Designing a nanobody against putative Golgi-associated plant pathogenesis-related protein 1

A binder at this site must cover a small nonpolar patch on a helix while accommodating the acidic and basic side chains around it. Burying nonpolar surface is generally favorable, but taking water away from a charge is costly unless a partner replaces it. The target is putative Golgi-associated plant pathogenesis-related protein 1 from Aspidochirotida, and the binder is a nanobody. All structures here are computed models, and all binding outcomes are predictions rather than measurements.

Target sequence: MKRPSITTEGHEFQDKCLEAHNKLRGEHHAKKLQWNTELAESAKDWAKRVADKGYIQHSDSTRFGENIMMTEEDEDFSGEEAVQKWAREEALYDYTNPKWQKGTSHFTQIIWQSTTEVGIAKVHLESSNKYVIVVHYKPSGNSNKPGDYGKNVHSSSEINGNDTGTGFSNLDG

Starting nanobody: DVQLQESGGGLVQAGGSLRLSCAASGSILSFEAVGWWRQAPGKEREFVARIYSDGSIVLADSVKGRFTISIDSAENTLALQMNRLKPEDTAVYYCFALSDFIYWGQGTQVTVSS

A model of the two together, with the target as the first chain:
């Protein structure tokens, strides 16, 4: 009876991924994202399309932001692990030159200050044992208009307070 | 786990040069990007330089024209050549390597005296 070429993962992934987004946003002085069911449905629909195609392609929507991951064969990520993988891109982001920077777009969208809503989906492509994760954000981040990165992408030690500590206390891991 | 080990730090007069090296336990060419950050006492950490697996290079504006980042594939090391050093370059310098995880070295002190 079952037709199991592509299946949708349950709410545990969504909950952990949202929680991890909001933890990272808190560290970077951004407000928590609110869940948006329409974004989650759009993310799910696109994740199924990407899984069916077998390669990453961004949706043609211009009205919300989009992070996509497709795993390698036999590779899986929890919601927290997906966010951690995207967050490591911070090492490539020079805060003194706020603009688009190669290899940083997933990280900057996660912490984009003016983004307020999120919807998350993960689907399983059973034939190759791969997963597709899609996250949709509203309003869209990663605008490279002058000033937009400086307003929306903040370091964990920056802004609204003096932070005389710490830089790399979490080296390892 | 990947281990990173920095060397080459020390005390130098302003205007002088230092060359930092970062040895990796795994193949340095296997990473998506490798590079350097620094942190001076009481200051926020600061990006210095990175090199991507496709060979493209980014330097912080504060070090352009003075610092050069390179990979020695034969020695499996990342290098940072630092010329015309200034007192504001004084910091602990950390190398990093980015793959599915991010790895950091333990840091090496660079002190530039006036």
């Amino acid at each position: 009876m079952k037709r199991p070429s592509i299946t949708t993962e349950g709410h545990e992934f969504q909950d952990k991924c949202l929680e991890a987004h909001n933890k990272l946003r808190g560290e970077h002085h951004a407000k928590k994202l609110q869940w948006n069911t329409e974004l989650a449905e759009s993310a799910k629909d696109w994740a199924k399309r990407v899984a069916d195609k077998g390669y990453i392609q961004h949706s043609d929507s211009t009205r919300f932001g989009e992070n996509i991951m497709m795993t390698e064969e036999d590779e899986d990520f929890s919601g927290e692990e997906a966010v951690q993988k995207w967050a490591r891109e911070e090492a490539l982001y020079d805060y003194t030159n706020p603009k688009w920077q190669k290899g940083t777009s997933h990280f900057t969208q996660i912490i984009w200050q003016s983004t307020t809503e999120v919807g998350i989906a993960k689907v399983h492509l059973e034939s190759s044992n791969k997963y597709v994760i899609v996250v949709h954000y509203k309003p869209s981040g990663n605008s490279n208009k002058p000033g937009d990165y400086g307003k929306n992408v903040h370091s964990s030690s920056e802004i609204n307070g003096n932070d005389t500590g710490t830089g790399f206390s979490n080296l390892d891991g | 786990d990947v281990q990173l080990q920095e060397s080459g730090g020390g005390l130098v007069q302003a205007g002088g040069s230092l060359r930092l090296s970062c040895a990796a336990s795994g193949s340095i060419l296997s990473f998506e990007a490798v590079g350097w950050w620094r942190q001076a006492p009481g200051k926020e950490r600061e990006f210095v330089a990175r090199i991507y697996s496709d060979g493209s290079i980014v330097l912080a504006d504060s070090v352009k024209g003075r610092f050069t980042i390179s990979i020695d594939s034969a020695e499996n090391t990342l290098a940072l050549q630092m010329n015309r050093l200034k007192p504001e370059d004084t910091a602990v310098y950390y190398c990093f390597a980015l793959s599915d995880f991010i790895y950091w070295g333990q840091g090496t002190q660079v002190t530039v005296s006036s």

Numbering is sequential along each chain and follows no antibody scheme. In the starting model, the nanobody's CDR3 loop covers target helix residues R88, A91 and L92, its CDR2 loop meets target K102, and its framework surrounds target F168. Each mutant is made from and compared with the baseline, the best design so far. Swaps always refer to the binder.

1. The first mutant is Y52Q/S99A. In CDR2, Y52 lies against target K102 and hydrogen-bonds to its backbone, while S99 in CDR3 has no steady partner. Predicted target engagement is greatly reduced relative to the baseline. No reliable pose emerges, so new contacts cannot be assigned. Glutamine may cover the lysine's hydrocarbon stem poorly, but its effect cannot be separated from that of S99A.

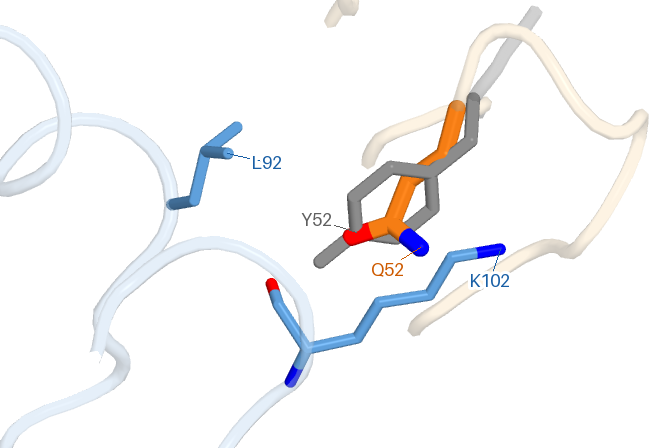
Y52Q is overlaid on the baseline pose near target L92 and K102, with the old side chain gray, the new one orange and target residues blue. In every panel, a dashed line is a polar contact in that particular model; some don't hold up in repeat predictions, and the text doesn't count them.

2. D54I/S99G/F101L replaces a CDR2 aspartate that forms a salt bridge with target K102, along with S99 and a CDR3 phenylalanine that grazes target R88. The prediction marks these swaps as strongly affinity-reducing. The binder's placement is uncertain, but isoleucine cannot pair with a charge, and glycine may loosen CDR3.

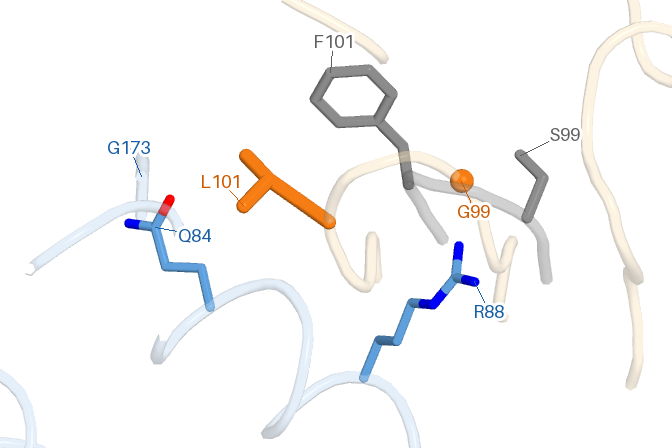
F101L and S99G are shown with target Q84, R88 and G173.

3. A33Y/Y52D/F96V alters every CDR. A33 in CDR1 lightly touches target L92, Y52 meets target K102, and F96 in CDR3 rests on target A91 and L92. The mutant is classed as far weaker in predicted affinity, and it has no dependable pose. Valine may leave the nonpolar patch underfilled, tyrosine may crowd it, and aspartate offers little packing surface.

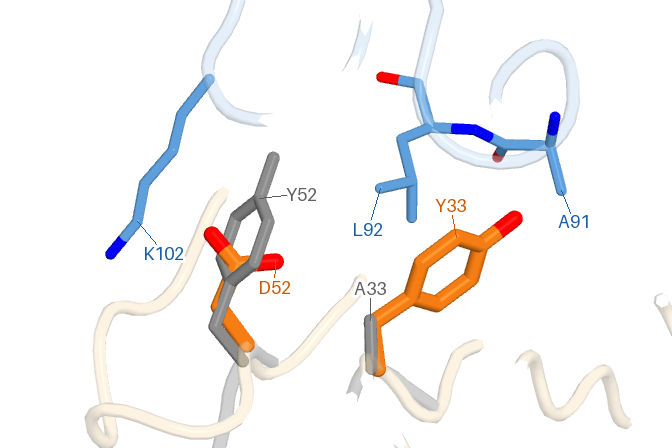
Y52D and A33Y are overlaid on the baseline pose beside target A91, L92 and K102.

4. S99E/D100I/I102E lies wholly within CDR3. Next to the unpartnered S99, D100 pairs with target K85 but sits near the like charge of target E75, and I102 contacts target R88 and A91. Computed engagement is reduced relative to the baseline. The model leaves the new contacts unresolved, though a glutamate is plausibly a poor neighbor for the methyl group of target A91.

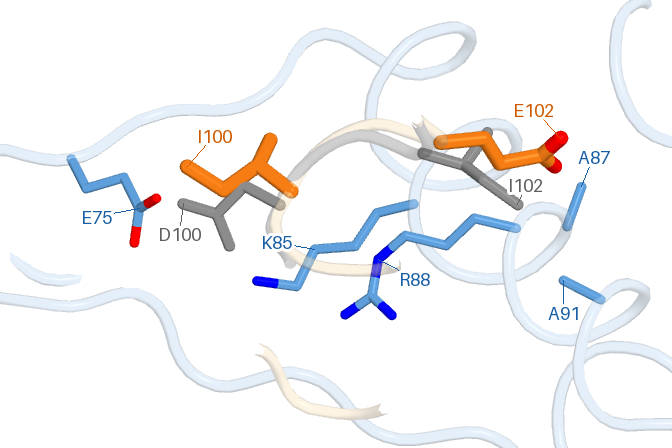
I102E and D100I are placed on the baseline pose among target E75, K85, R88 and A91.

5. D54S/S99P/F101L changes the acidic partner of target K102, the free CDR3 serine and the ring that brushes target R88. The swaps are predicted to be strongly affinity-reducing, with no trustworthy binding geometry. Serine gives up the charge pair and proline restricts the backbone, so either could contribute.

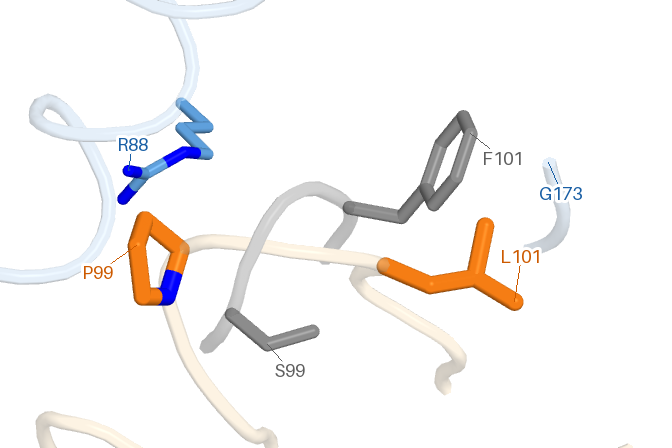
F101L and S99P are overlaid on the baseline pose near target R88 and G173.

6. D54N/S99G/F101R brings other chemistry to the same positions, including those facing target K102 and R88. This mutant also falls in the class of much lower predicted affinity, and its pose is unsettled. Asparagine keeps roughly the shape of aspartate without its charge, which hints that the charge matters. However, the new arginine could also repel target R88.

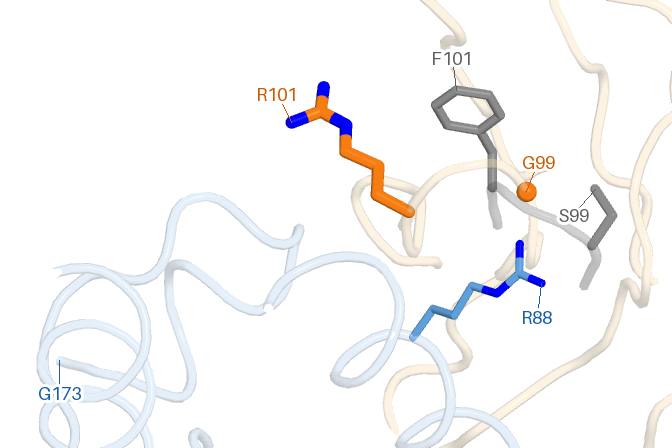
F101R and S99G appear beside target R88 and G173.

7. Y52L/L98Y/S99K replaces the tyrosine on target K102, a CDR3 leucine lying against target R88 and L92, and the unpartnered S99. Modelled engagement drops far below the baseline. Without a reliable pose, the cause remains open. Tyrosine may be too bulky at position 98, or lysine may be unwelcome near target R88.

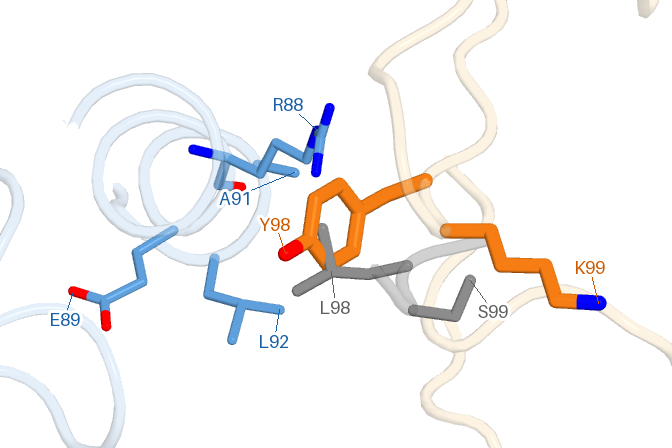
L98Y and S99K are shown with target R88, E89, A91 and L92.

8. D54S/L98M changes the aspartate paired with target K102 and the leucine on target R88 and L92. The calculation labels the pair strongly affinity-reducing and yields no clear placement. Methionine is nonpolar but more flexible than leucine, and it may fit less snugly. Loss of the aspartate is again a suspect, this time with S99 intact.

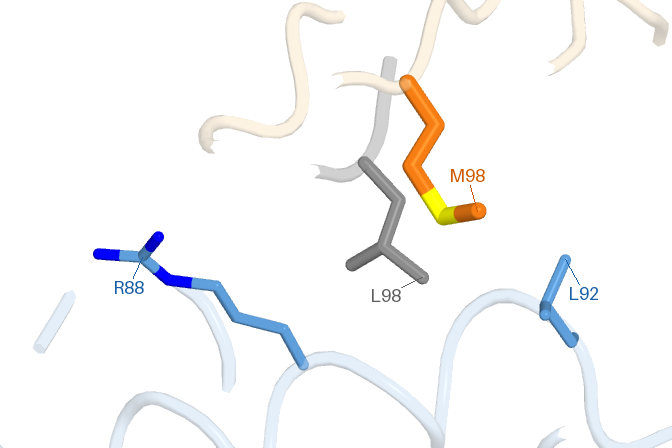
L98M appears next to target R88 and L92.

9. D54E/S56W/L98S alters the same positions together with S56, a CDR2 residue hydrogen-bonded to target K102. The mutant is classed as a much weaker predicted binder, and its contacts cannot be read with confidence. Keeping a negative charge at position 54 is not enough here. Glutamate's extra length, tryptophan's bulk and serine's poor coverage of target L92 are all possible causes.

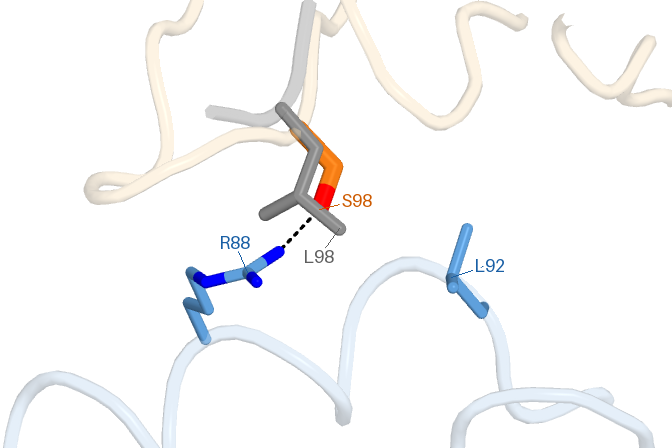
L98S appears next to target R88 and L92.

10. S53G/D100N/I102L is made, like the mutants before it, from the starting design. S53 in CDR2 has no steady contact, D100 lies near both target K85 and E75, and I102 touches target R88 and A91. Predicted engagement improves, and the mutant becomes the baseline. N100 hydrogen-bonds to target K85 and, through the backbone, to target R88. L102 keeps the isoleucine's partners, and G53 has no steady contact. The amide probably relieves repulsion from target E75 while preserving a polar link, although no swap is tested alone.

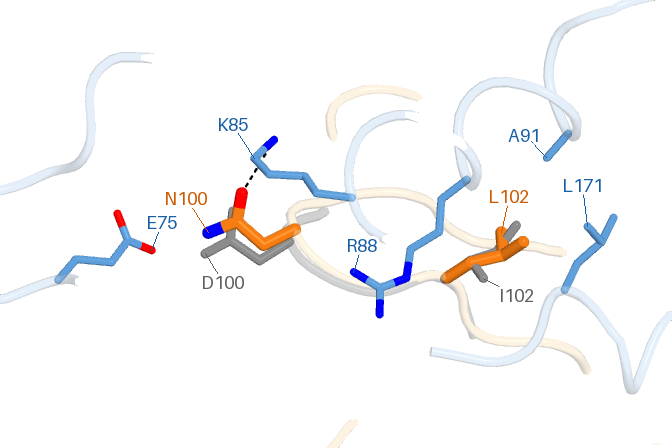
I102L and D100N are shown among target E75, K85, R88, A91 and L171.

11. S56D/F101Y changes the serine hydrogen-bonded to target K102 and the phenylalanine that now rests on target R88. The prediction marks the pair as affinity-enhancing, and both swaps enter the baseline. D56 forms a salt bridge with target K102, while Y101 stays against target R88. The added charge pair is a plausible source of the gain, but the tyrosine may share in it.

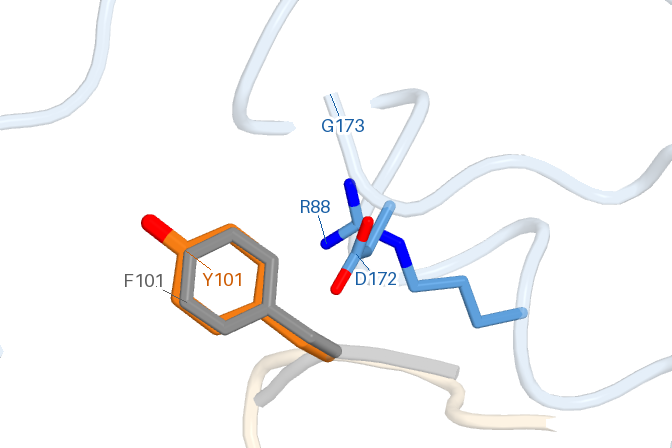
F101Y is shown with target R88, D172 and G173.

12. L29S/Y52L/Y101F replaces a CDR1 leucine with no steady contact, the tyrosine that lies on target K102 and bonds to its backbone, and the tyrosine on target R88. The mutant is classed as higher in predicted affinity and becomes the baseline. L52 still leans on target K102, and F101 now meets target D172. In the framework, W37 regains contact with target Y95, and F47 reaches target L92. Against this, the hydrogen bond from position 52 disappears, as do the R50 bond to the backbone of target L92 and the D56 salt bridge. Better packing may outweigh these polar losses. Y52L also occurs in mutant 7, so that result probably reflects its companion swaps or the different background.

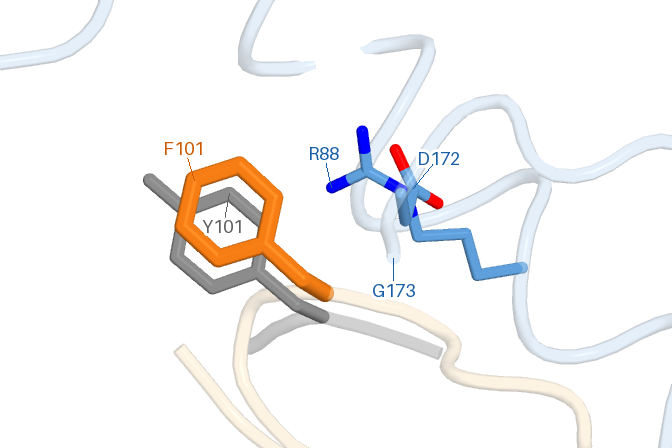
Y101F is shown with target R88, D172 and G173.

13. E32R/L52W/D54F changes a CDR1 glutamate that forms a salt bridge with target K85 in this baseline, plus the leucine and aspartate at target K102. Expected engagement is greatly reduced, and no dependable pose is found. Arginine would face a like charge, while the large rings could crowd target K102 without balancing its charge.

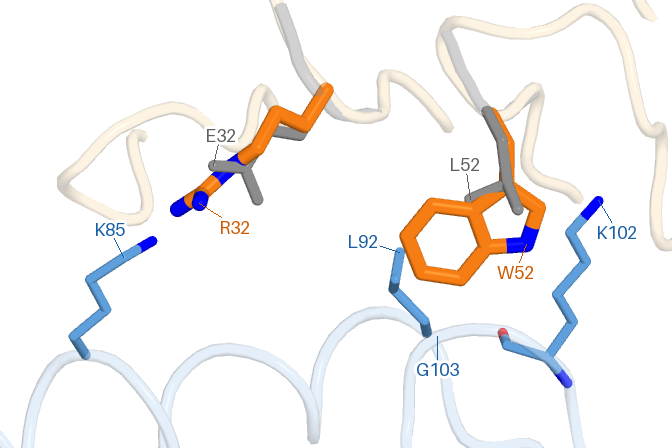
L52W and E32R are overlaid on the baseline pose near target K85, L92, K102 and G103.

14. L52P/N100D replaces the leucine on target K102 and the asparagine that now hydrogen-bonds to target E75 and K85, with a backbone bond to target R88. The swaps are computed to be strongly affinity-reducing, and the geometry is uncertain. Aspartate may restore the repulsion from target E75, in keeping with mutant 10, but proline could also distort CDR2.

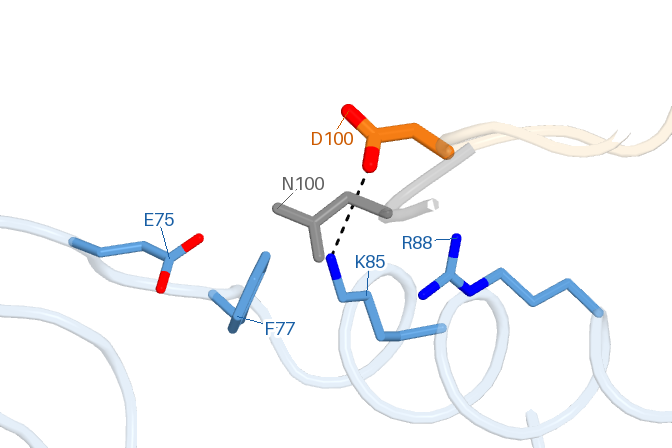
N100D appears among target E75, F77, K85 and R88.

15. D56G/N100T/L102G alters an aspartate that only skims target K102, the asparagine bonded to target E75, K85 and R88, and the leucine on target R88 and A91. The mutant is classed as far lower in predicted affinity, and the binder shifts. T100 meets target F77, G102 scarcely reaches target R88, and G56 has no steady partner. Binder E32 and S99 form new links to target R88, and F101 touches target E81. However, binder A33 and F47 leave target L92, and L52 leaves target K102. The asparagine and leucine may therefore help seat the whole binder, and the new contacts apparently do not repay the losses.

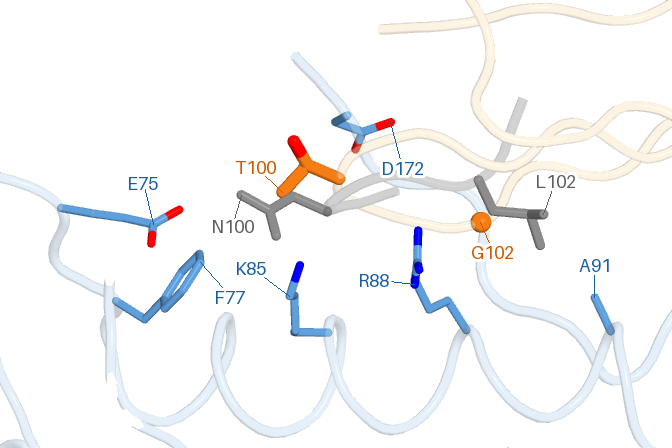
N100T and L102G are shown with target E75, F77, K85, R88, A91 and D172.

16. L52W/N100Q/Y103K changes the leucine on target K102, the asparagine linking target E75 and K85, and a CDR3 tyrosine with no steady contact. Predicted engagement falls far below the baseline, without a reliable pose. Glutamine keeps the amide but may overreach its partners. Tryptophan, also present in mutant 13, may be too large for position 52.

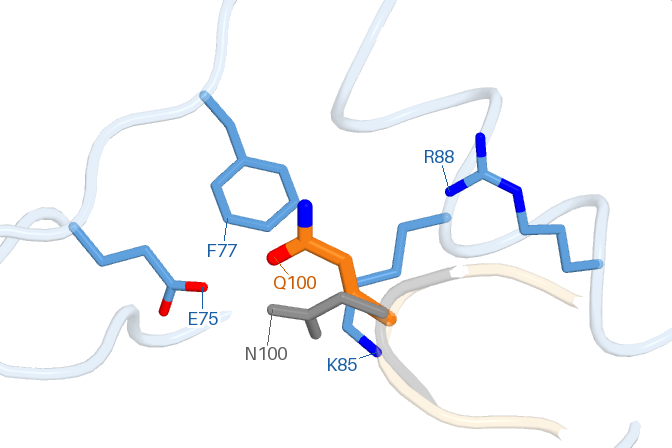
N100Q is placed on the baseline pose among target E75, F77, K85 and R88.

17. G53S/F101S/L102D restores the serine at a CDR2 position with no steady contact, and replaces the ring on target D172 and the leucine on target R88 and A91. The prediction marks the set as strongly affinity-reducing and leaves its placement unresolved. Loss of nonpolar surface from CDR3 is a likely cause, and the acid at position 102 echoes mutant 4.

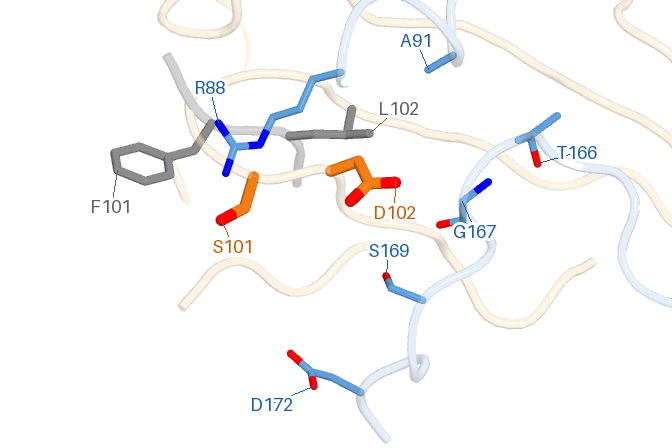
L102D and F101S appear with target R88, A91, G167, S169 and D172.

The best design overall is mutant 12, whose predicted binding is far better than that of the start and whose interface is modelled with confidence. It carries L29S/Y52L/S53G/S56D/D100N/I102L, with position 101 back at phenylalanine.

Final nanobody: DVQLQESGGGLVQAGGSLRLSCAASGSISSFEAVGWWRQAPGKEREFVARILGDGDIVLADSVKGRFTISIDSAENTLALQMNRLKPEDTAVYYCFALSNFLYWGQGTQVTVSS

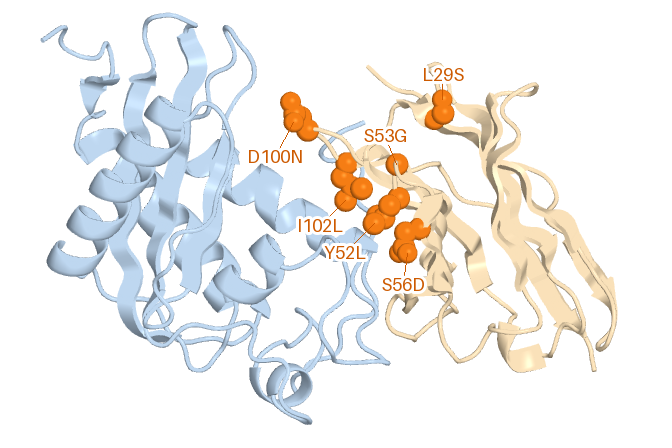
The final complex shows the target in pale blue and the binder in pale orange, with side chains that differ from the start as orange spheres.

The predictions favor a close-fitting nonpolar core over target R88, A91 and L92, supplied by binder F96, L98 and L102 with help from A33, F47 and the side chain of R50. The framework also carries much of the modelled interface, although no swap tests it. Binder W37, Q39, R45, Y94 and W104 surround target F168, and R45 pairs with target E90.

Around this core, the predictions favor polar groups matched to all their neighbors. Acids at binder positions 32 and 54 pair with target K85 and K102, respectively. At position 100, where target E75 and K85 are both close, the favored residue is a neutral asparagine that can bond to each. Leucine suits position 52 and an aromatic ring suits position 101, whereas the salt bridge from position 56 appears dispensable.

Because the swaps come in groups, the cautions are inferences. The predictions disfavor designs that replace D54 or L98, put an acid or glycine at position 102, put tryptophan, proline, glutamine or aspartate at position 52, or return a negative charge to position 100 beside target E75.